The nanobody covers a mostly helical surface on a DUF1127 domain-containing protein from Rhodobacter, where nonpolar side chains lie among acidic and polar ones. All structures here are models, and every rise, fall or lack of change in binding is an estimate from computation, not a measurement.

Target sequence: MTFATTLSLPRLPSMDSFARKIAQWREAWELHRKYLTLLDELQSMSNRDWDDIGQSRLNAHEIARQTIYGR

Starting nanobody: QVQLVESGGGLVQAEGSLRLSCLVSGDSSNTVAMGWYRQAPGKQREFVARIMVGDGITYADSVRGRFTISKDNSKKTLYLQMGSLQPEDTAVYYCRLWTARGYWGQGTQVTVSS

Predicted starting complex, target first:
């Protein structure tokens, strides 16, 4: 007979809160990684590519930030 | 990995209006800009309008005030509302999308009759 515990045993609310914090940190880290990757790709574009997009290479950080983070 | 399909072209009378659509499919998550270009017979492809990821919009002088670029991110669609069309607006219109590289659609023909 198994009363394994059930699960309804609680995992304390603080465990769920902790798991939620870890998920938030993982998401933030993944966004930052995507930002760094996009920034590297943008800065690797040729001057011709920058002219074609109508932007300056000096704006690469701002463009990458707006693309990944939305602001 | 990104595909662009333009639609909405056709024959329209001078002073008429058309709305072009560009459906974006594939992985567009790193899109930094989208825009429209056109190529009239015997001419080089020219810029028409562009919208940046931060919503900065730029128009060519020849279309400013007559054309409006917009996007609907939920439908993954870029639009070009063309008003007060003239015969010199006759061209193949191309959608372009930029990530760290540029992508082109196959184009849609717009013909404006006098």
């Amino acid at each position: 007979m198994t009363f394994a515990t059930t699960l309804s045993l609680p995992r304390l609310p603080s465990m769920d809160s902790f798991a939620r914090k870890i998920a938030q940190w993982r998401e933030a880290w993944e966004l930052h990684r995507k930002y760094l990757t996009l920034l590297d790709e943008l800065q690797s574009m040729s001057n011709r590519d920058w002219d074609d997009i109508g932007q300056s290479r000096l704006n690469a950080h701002e463009i990458a930030r707006q693309t990944i983070y939305g602001r | 990995q990104v595909q662009l399909v333009e639609s909405g072209g056709g024959l329209v009378q001078a002073e008429g209006s058309l709305r072009l659509s560009c459906l974006v499919s594939g992985d567009s998550s790193n899109t930094v800009a989208m825009g429209w270009y056109r190529q009239a017979p015997g001419k080089q492809r020219e810029f028409v309008a562009r919208i940046m990821v931060g919503d900065g919009i730029t128009y060519a002088d020849s279309v400013r005030g007559r054309f409006t670029i917009s996007k609907d991110n939920s439908k993954k669609t870029l639009y070009l509302q063309m008003g007060s069309l003239q015969p010199e607006d006759t061209a193949v219109y191309y959608c372009r999308l930029w990530t760290a590289r540029g992508y082109w659609g196959q184009g849609t023909q717009v013909t404006v009759s006098s």

Residues are numbered sequentially along each chain, not by an antibody scheme. Initially, binder V32 and A33 in CDR1 rest on target I63/T67 and I53, respectively. In CDR2, R50 meets target I53, M52 meets Q55, and V53 meets Q66 and T67. In CDR3, R96 pairs with target D52, W98 covers D49, D52 and I53, and A100 touches E41. All replacements are in the binder, and each trial is compared with the baseline, the best design so far.

## Trial 1

With T31->V and G54->A, computed binding goes down. Binder T31 only grazes target T67, and binder G54 grazes Q66. The variant has no reliable placement, and such light contacts do not explain the loss. The starting design remains the baseline.

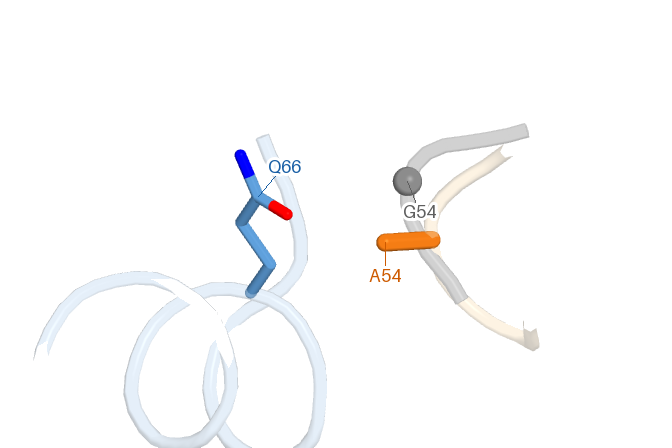
G54->A near target Q66, with the old side chain gray, the new one orange and target residues blue. Only one of the repeated predictions is pictured each time, with dashes for its possible hydrogen bonds; a bond that most other predictions lack is treated as absent in the text.

## Trial 2

G54->D and A100->T lower computed binding and are discarded. The former puts a charge near target Q66, and the latter adds a branched side chain where alanine rests on target E41. Crowding is possible, but the complex is too uncertain to show it.

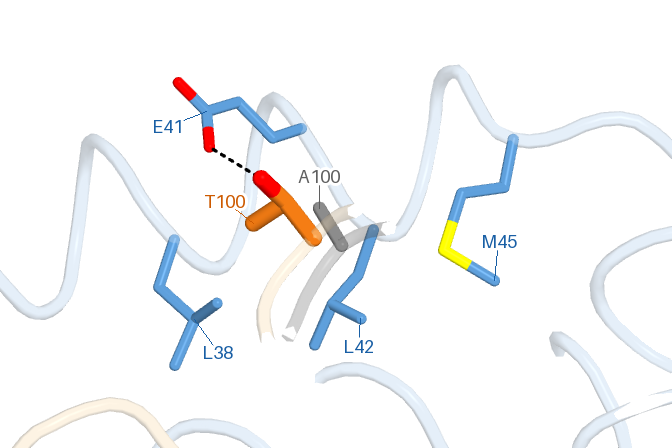
A100->T with target L38, E41, L42 and M45.

## Trial 3

Computed binding goes down with R50->V and A100->F, so neither is kept. Binder R50 lies against target I53 and hydrogen-bonds to its backbone. Valine cannot supply that bond, while phenylalanine adds considerable bulk beside target E41. Without a dependable model, either could be responsible.

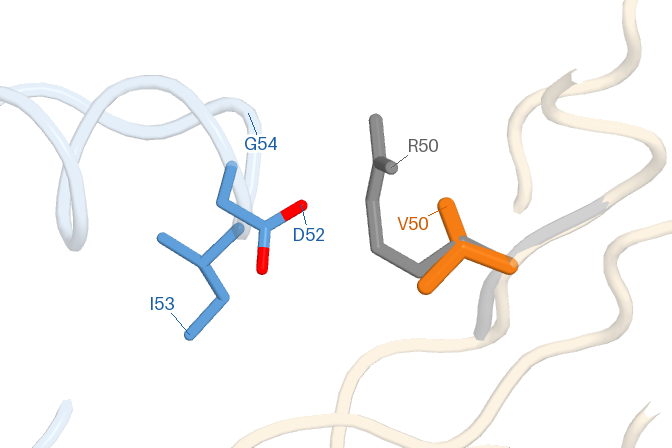
R50->V, overlaid on the baseline pose, with target D52, I53 and G54.

## Trial 4

S29->F and R96->W send computed binding sharply down and are rejected. Binder S29 only brushes target T67, whereas R96 forms a salt bridge with target D52. The variant cannot be placed reliably, but trading a complementary charge for a bulky neutral ring is a plausible cost.

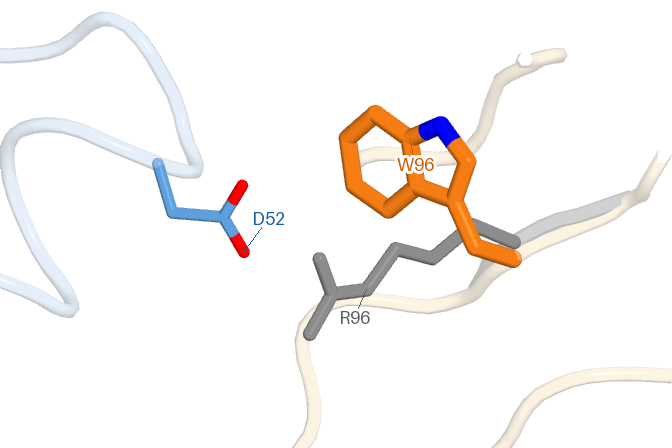
R96->W, overlaid on the baseline pose, with target D52.

## Trial 5

After R50->I and R96->Y, computed binding goes down and the baseline stands. No trustworthy arrangement emerges. Isoleucine cannot reproduce the hydrogen bond to the backbone of target I53, nor tyrosine the salt bridge to D52, so the acidic patch may lack polar partners.

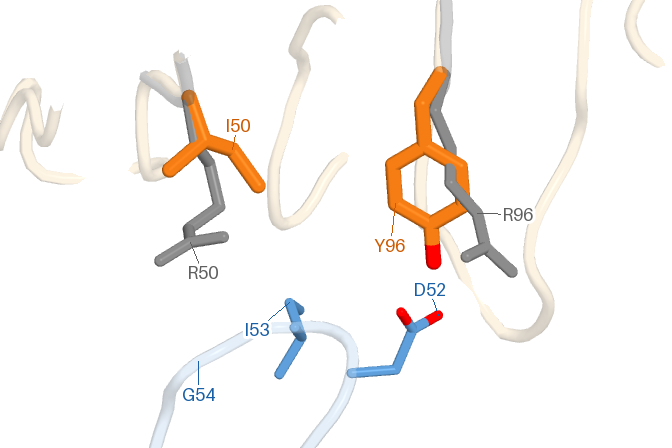
R50->I and R96->Y, overlaid on the baseline pose, with target D52, I53 and G54.

## Trial 6

T31->H with A33->Y brings a large drop in computed binding, and both are set aside. Binder T31 is marginal, but the small A33 sits directly against target I53. Tyrosine may not fit there, although the uncertain model leaves this unconfirmed.

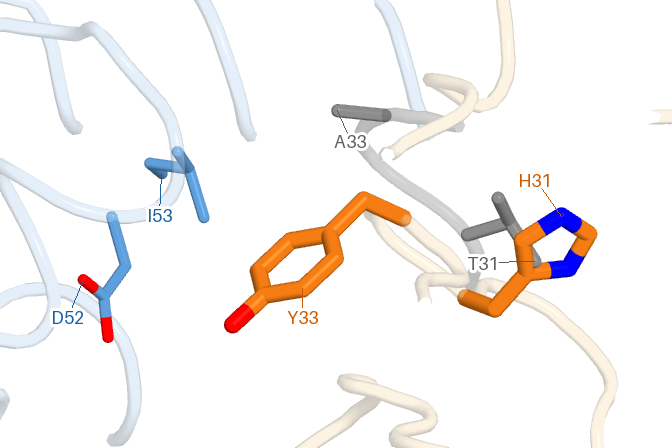
A33->Y and T31->H with target D52 and I53.

## Trial 7

S29->N and G54->I leave computed binding about level, and the baseline is unchanged. Binder N29 gives up serine's faint contact with target T67. Binder I54 spreads across target Q55, N59, E62, I63 and Q66, while binder V53 gains I63 and binder D55 hydrogen-bonds to Q55. However, binder A33 leaves target I53 and V53 leaves T67, so the gains may be offset.

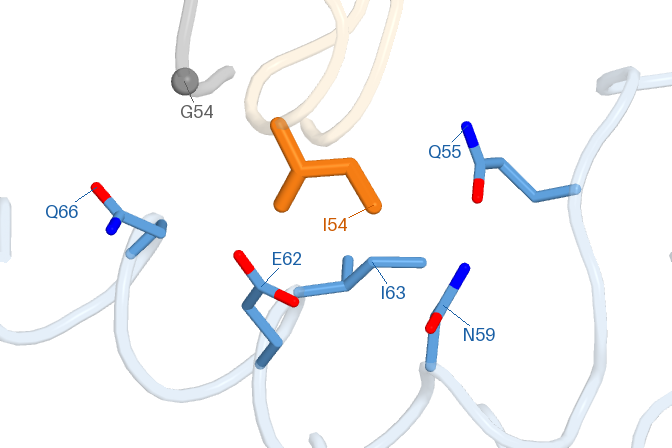
G54->I with target Q55, N59, E62, I63 and Q66.

## Trial 8

With S29->Y and A100->G, computed binding goes up, making this the baseline. Where serine brushed target T67, tyrosine lies against K34 and I68, whose aliphatic carbons suit an aromatic ring. Binder G100 exchanges alanine's packing on target E41 for light contact with E41, L42 and M45. Binder N30 also gains target L38, and V32 gains L38 and L42. The loops appear to settle more fully onto the nonpolar surface, though neither replacement can be credited alone.

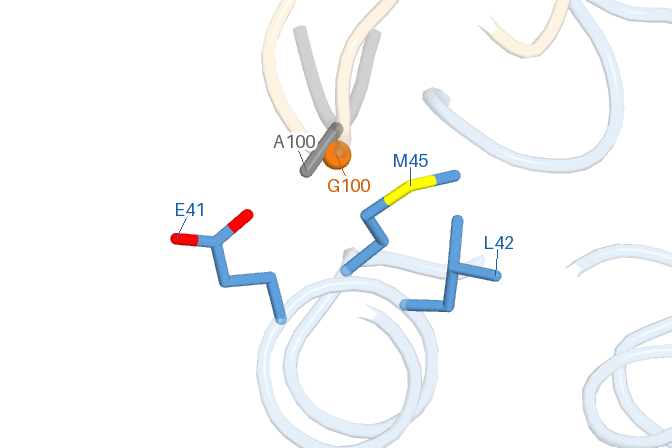
A100->G with target E41, L42 and M45.

## Trial 9

V32->I and G102->S raise computed binding, and both enter the baseline. Binder I32 touches the same target residues as valine: L38, L42, I63 and T67. Its extra carbon may fill this largely hydrophobic site better. Position 102 makes no stable target contact before or after, but an indirect contribution is possible.

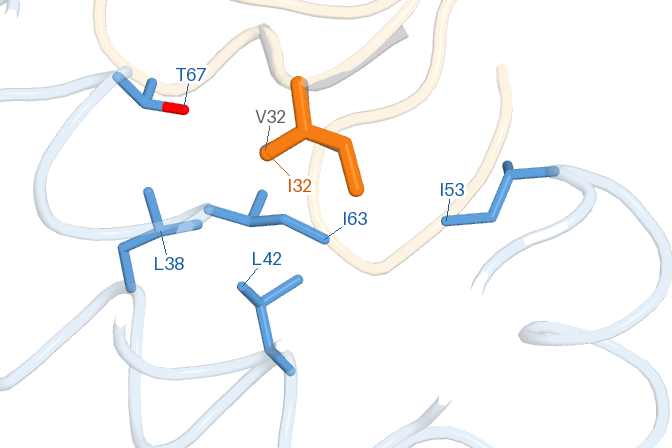
V32->I with target L38, L42, I53, I63 and T67.

## Trial 10

Computed binding goes far down with R50->T and G100->S, which are dropped. In the baseline, binder R50 hydrogen-bonds to the backbone of target D52 and I53, and G100 skims L42 and M45. Threonine has much less reach, and serine needs more room than glycine. The variant's position is too uncertain to separate these effects.

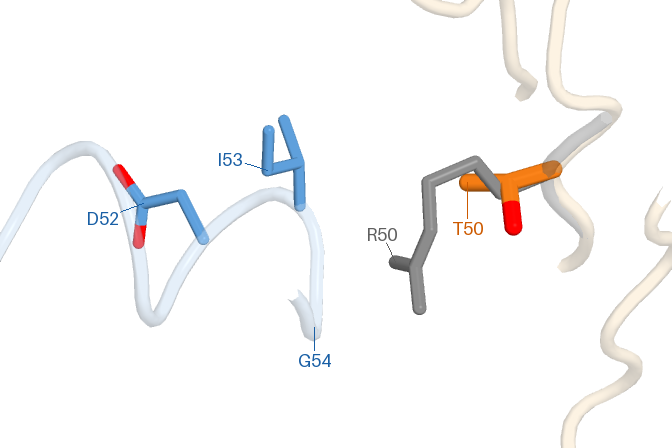
R50->T, overlaid on the baseline pose, with target D52, I53 and G54.

## Trial 11

R50->L with G100->S lowers computed binding steeply, leaving the baseline in place. Leucine keeps arginine's packing on target I53 but loses its backbone hydrogen bonds. Binder S100 touches and hydrogen-bonds to target E41, in place of glycine's light contact with L42 and M45, and binder M52 gains target I63. These new contacts do not ensure a better result.

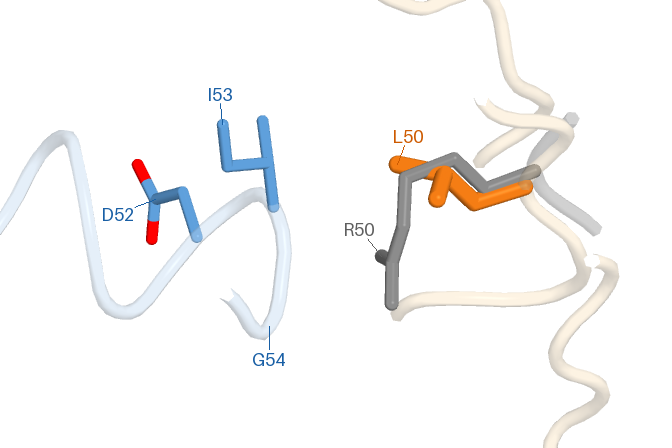
R50->L with target D52, I53 and G54.

## Trial 12

Y29->L and D55->T take computed binding far down and are not retained. Leucine still meets target K34 and I68, and binder position 55 has no stable contact in either form. The contacts do not explain the drop, though leucine may replace the broad tyrosine ring poorly.

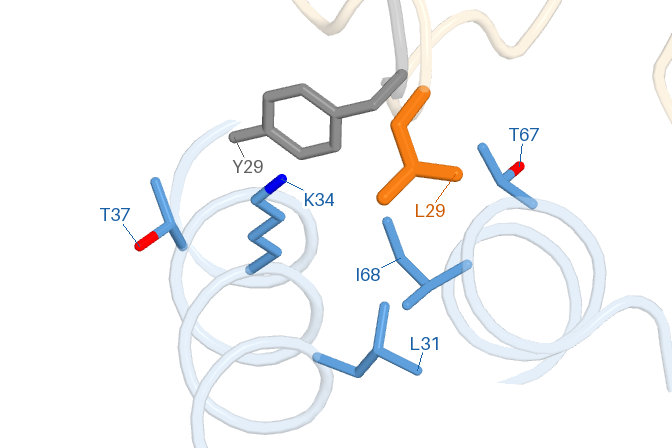
Y29->L with target L31, K34, T37, T67 and I68.

## Trial 13

For R50->G with D55->N, computed binding goes down heavily, and the baseline holds. Binder D55 has no lasting contact to lose, but glycine removes the whole side chain that covers target I53 and bonds to the nearby backbone. This may leave a gap, although no reliable complex is obtained.

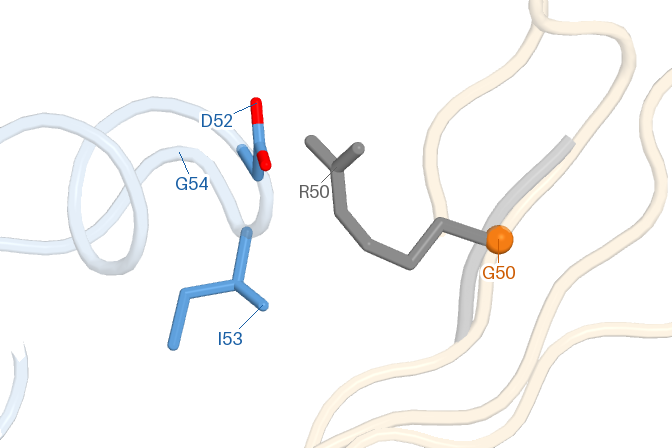
R50->G, overlaid on the baseline pose, with target D52, I53 and G54.

## Trial 14

W98->E and G100->M cause a large fall in computed binding and are discarded. Glutamate replaces the ring on target I53 with a negative charge near an acidic patch. Methionine adds bulk where glycine skims target L42 and M45. Both are plausible liabilities, but the variant's placement is unresolved.

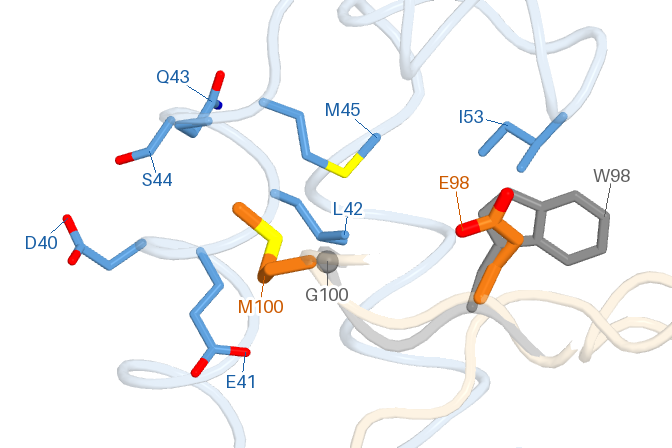
W98->E and G100->M, overlaid on the baseline pose, with target D40, E41, L42, Q43, S44, M45 and I53.

## Trial 15

With Y29->S and D55->G, computed binding goes down, so the baseline is retained. Serine only grazes target T67 and I68, whereas tyrosine rests on K34 and I68. Binder position 55 still has no steady partner. Losing the ring is a likely cost, though glycine could also loosen CDR2.

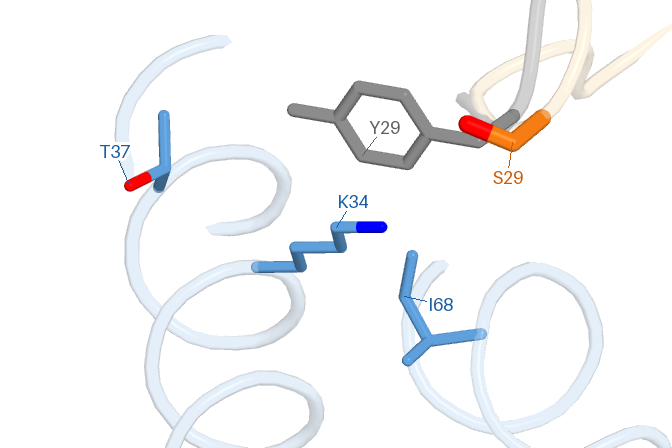
Y29->S with target K34, T37 and I68.

## Trial 16

R50->L and R101->K move computed binding up, and both are kept. Leucine preserves nonpolar contact with target I53 without arginine's backbone hydrogen bonds, which are therefore dispensable here. Binder position 101 has no stable target contact either way. Because trial 11 also contains R50->L, the contrast suggests that S100 is harmful, that K101 helps indirectly, or both.

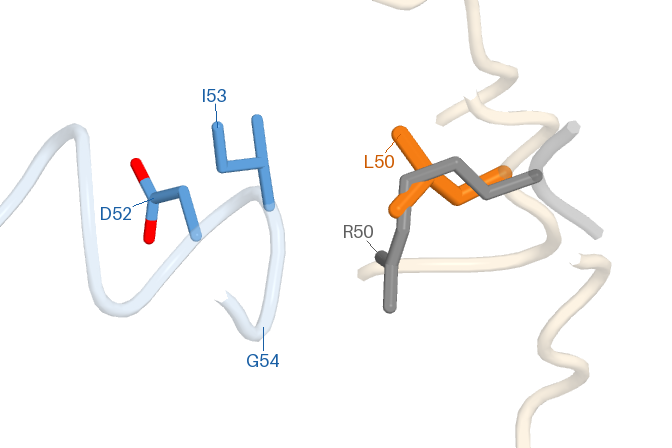
R50->L with target D52, I53 and G54.

## The final design and the target's preferences

The best design is that of trial 16, carrying S29->Y, V32->I, R50->L, A100->G, R101->K and G102->S. Its computed binding is far above the start, and its interface is modelled with moderate confidence.

Final nanobody: QVQLVESGGGLVQAEGSLRLSCLVSGDSYNTIAMGWYRQAPGKQREFVALIMVGDGITYADSVRGRFTISKDNSKKTLYLQMGSLQPEDTAVYYCRLWTGKSYWGQGTQVTVSS

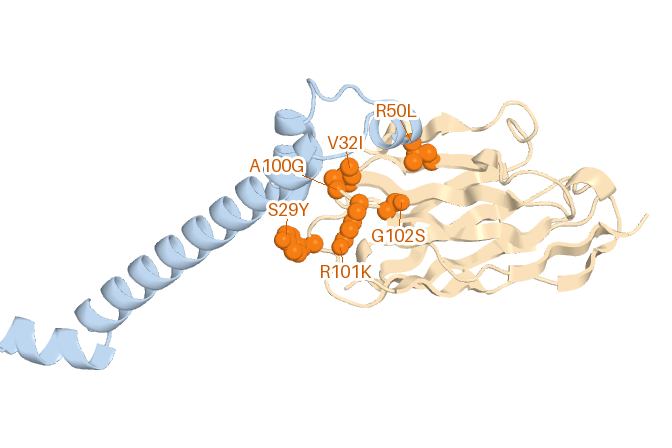
The final complex, with the target pale blue, the binder pale orange and side chains that differ from the start as orange spheres.

The predictions favor nonpolar coverage of the target's helices, supported by a complementary charge. In CDR1, this means tyrosine at 29 against target K34 and I68, N30 against L38, and isoleucine at 32 among L38, L42, I63 and T67. Target I53 is covered by binder L50, M52 and W98, with M52 also reaching Q55 and I63, and binder V53 resting on Q66 and T67. Binder R96 supplies the positive charge, forming salt bridges with target D49 and D52.

The predictions also favor glycine at binder position 100 and leucine or arginine at 50, where glycine and the beta-branched residues tried appear only in poorer variants. They argue against enlarging position 100, placing a bulky ring at 33, removing the charge at 96 or making 98 acidic. Since every trial pairs replacements, these preferences for individual positions remain inferences.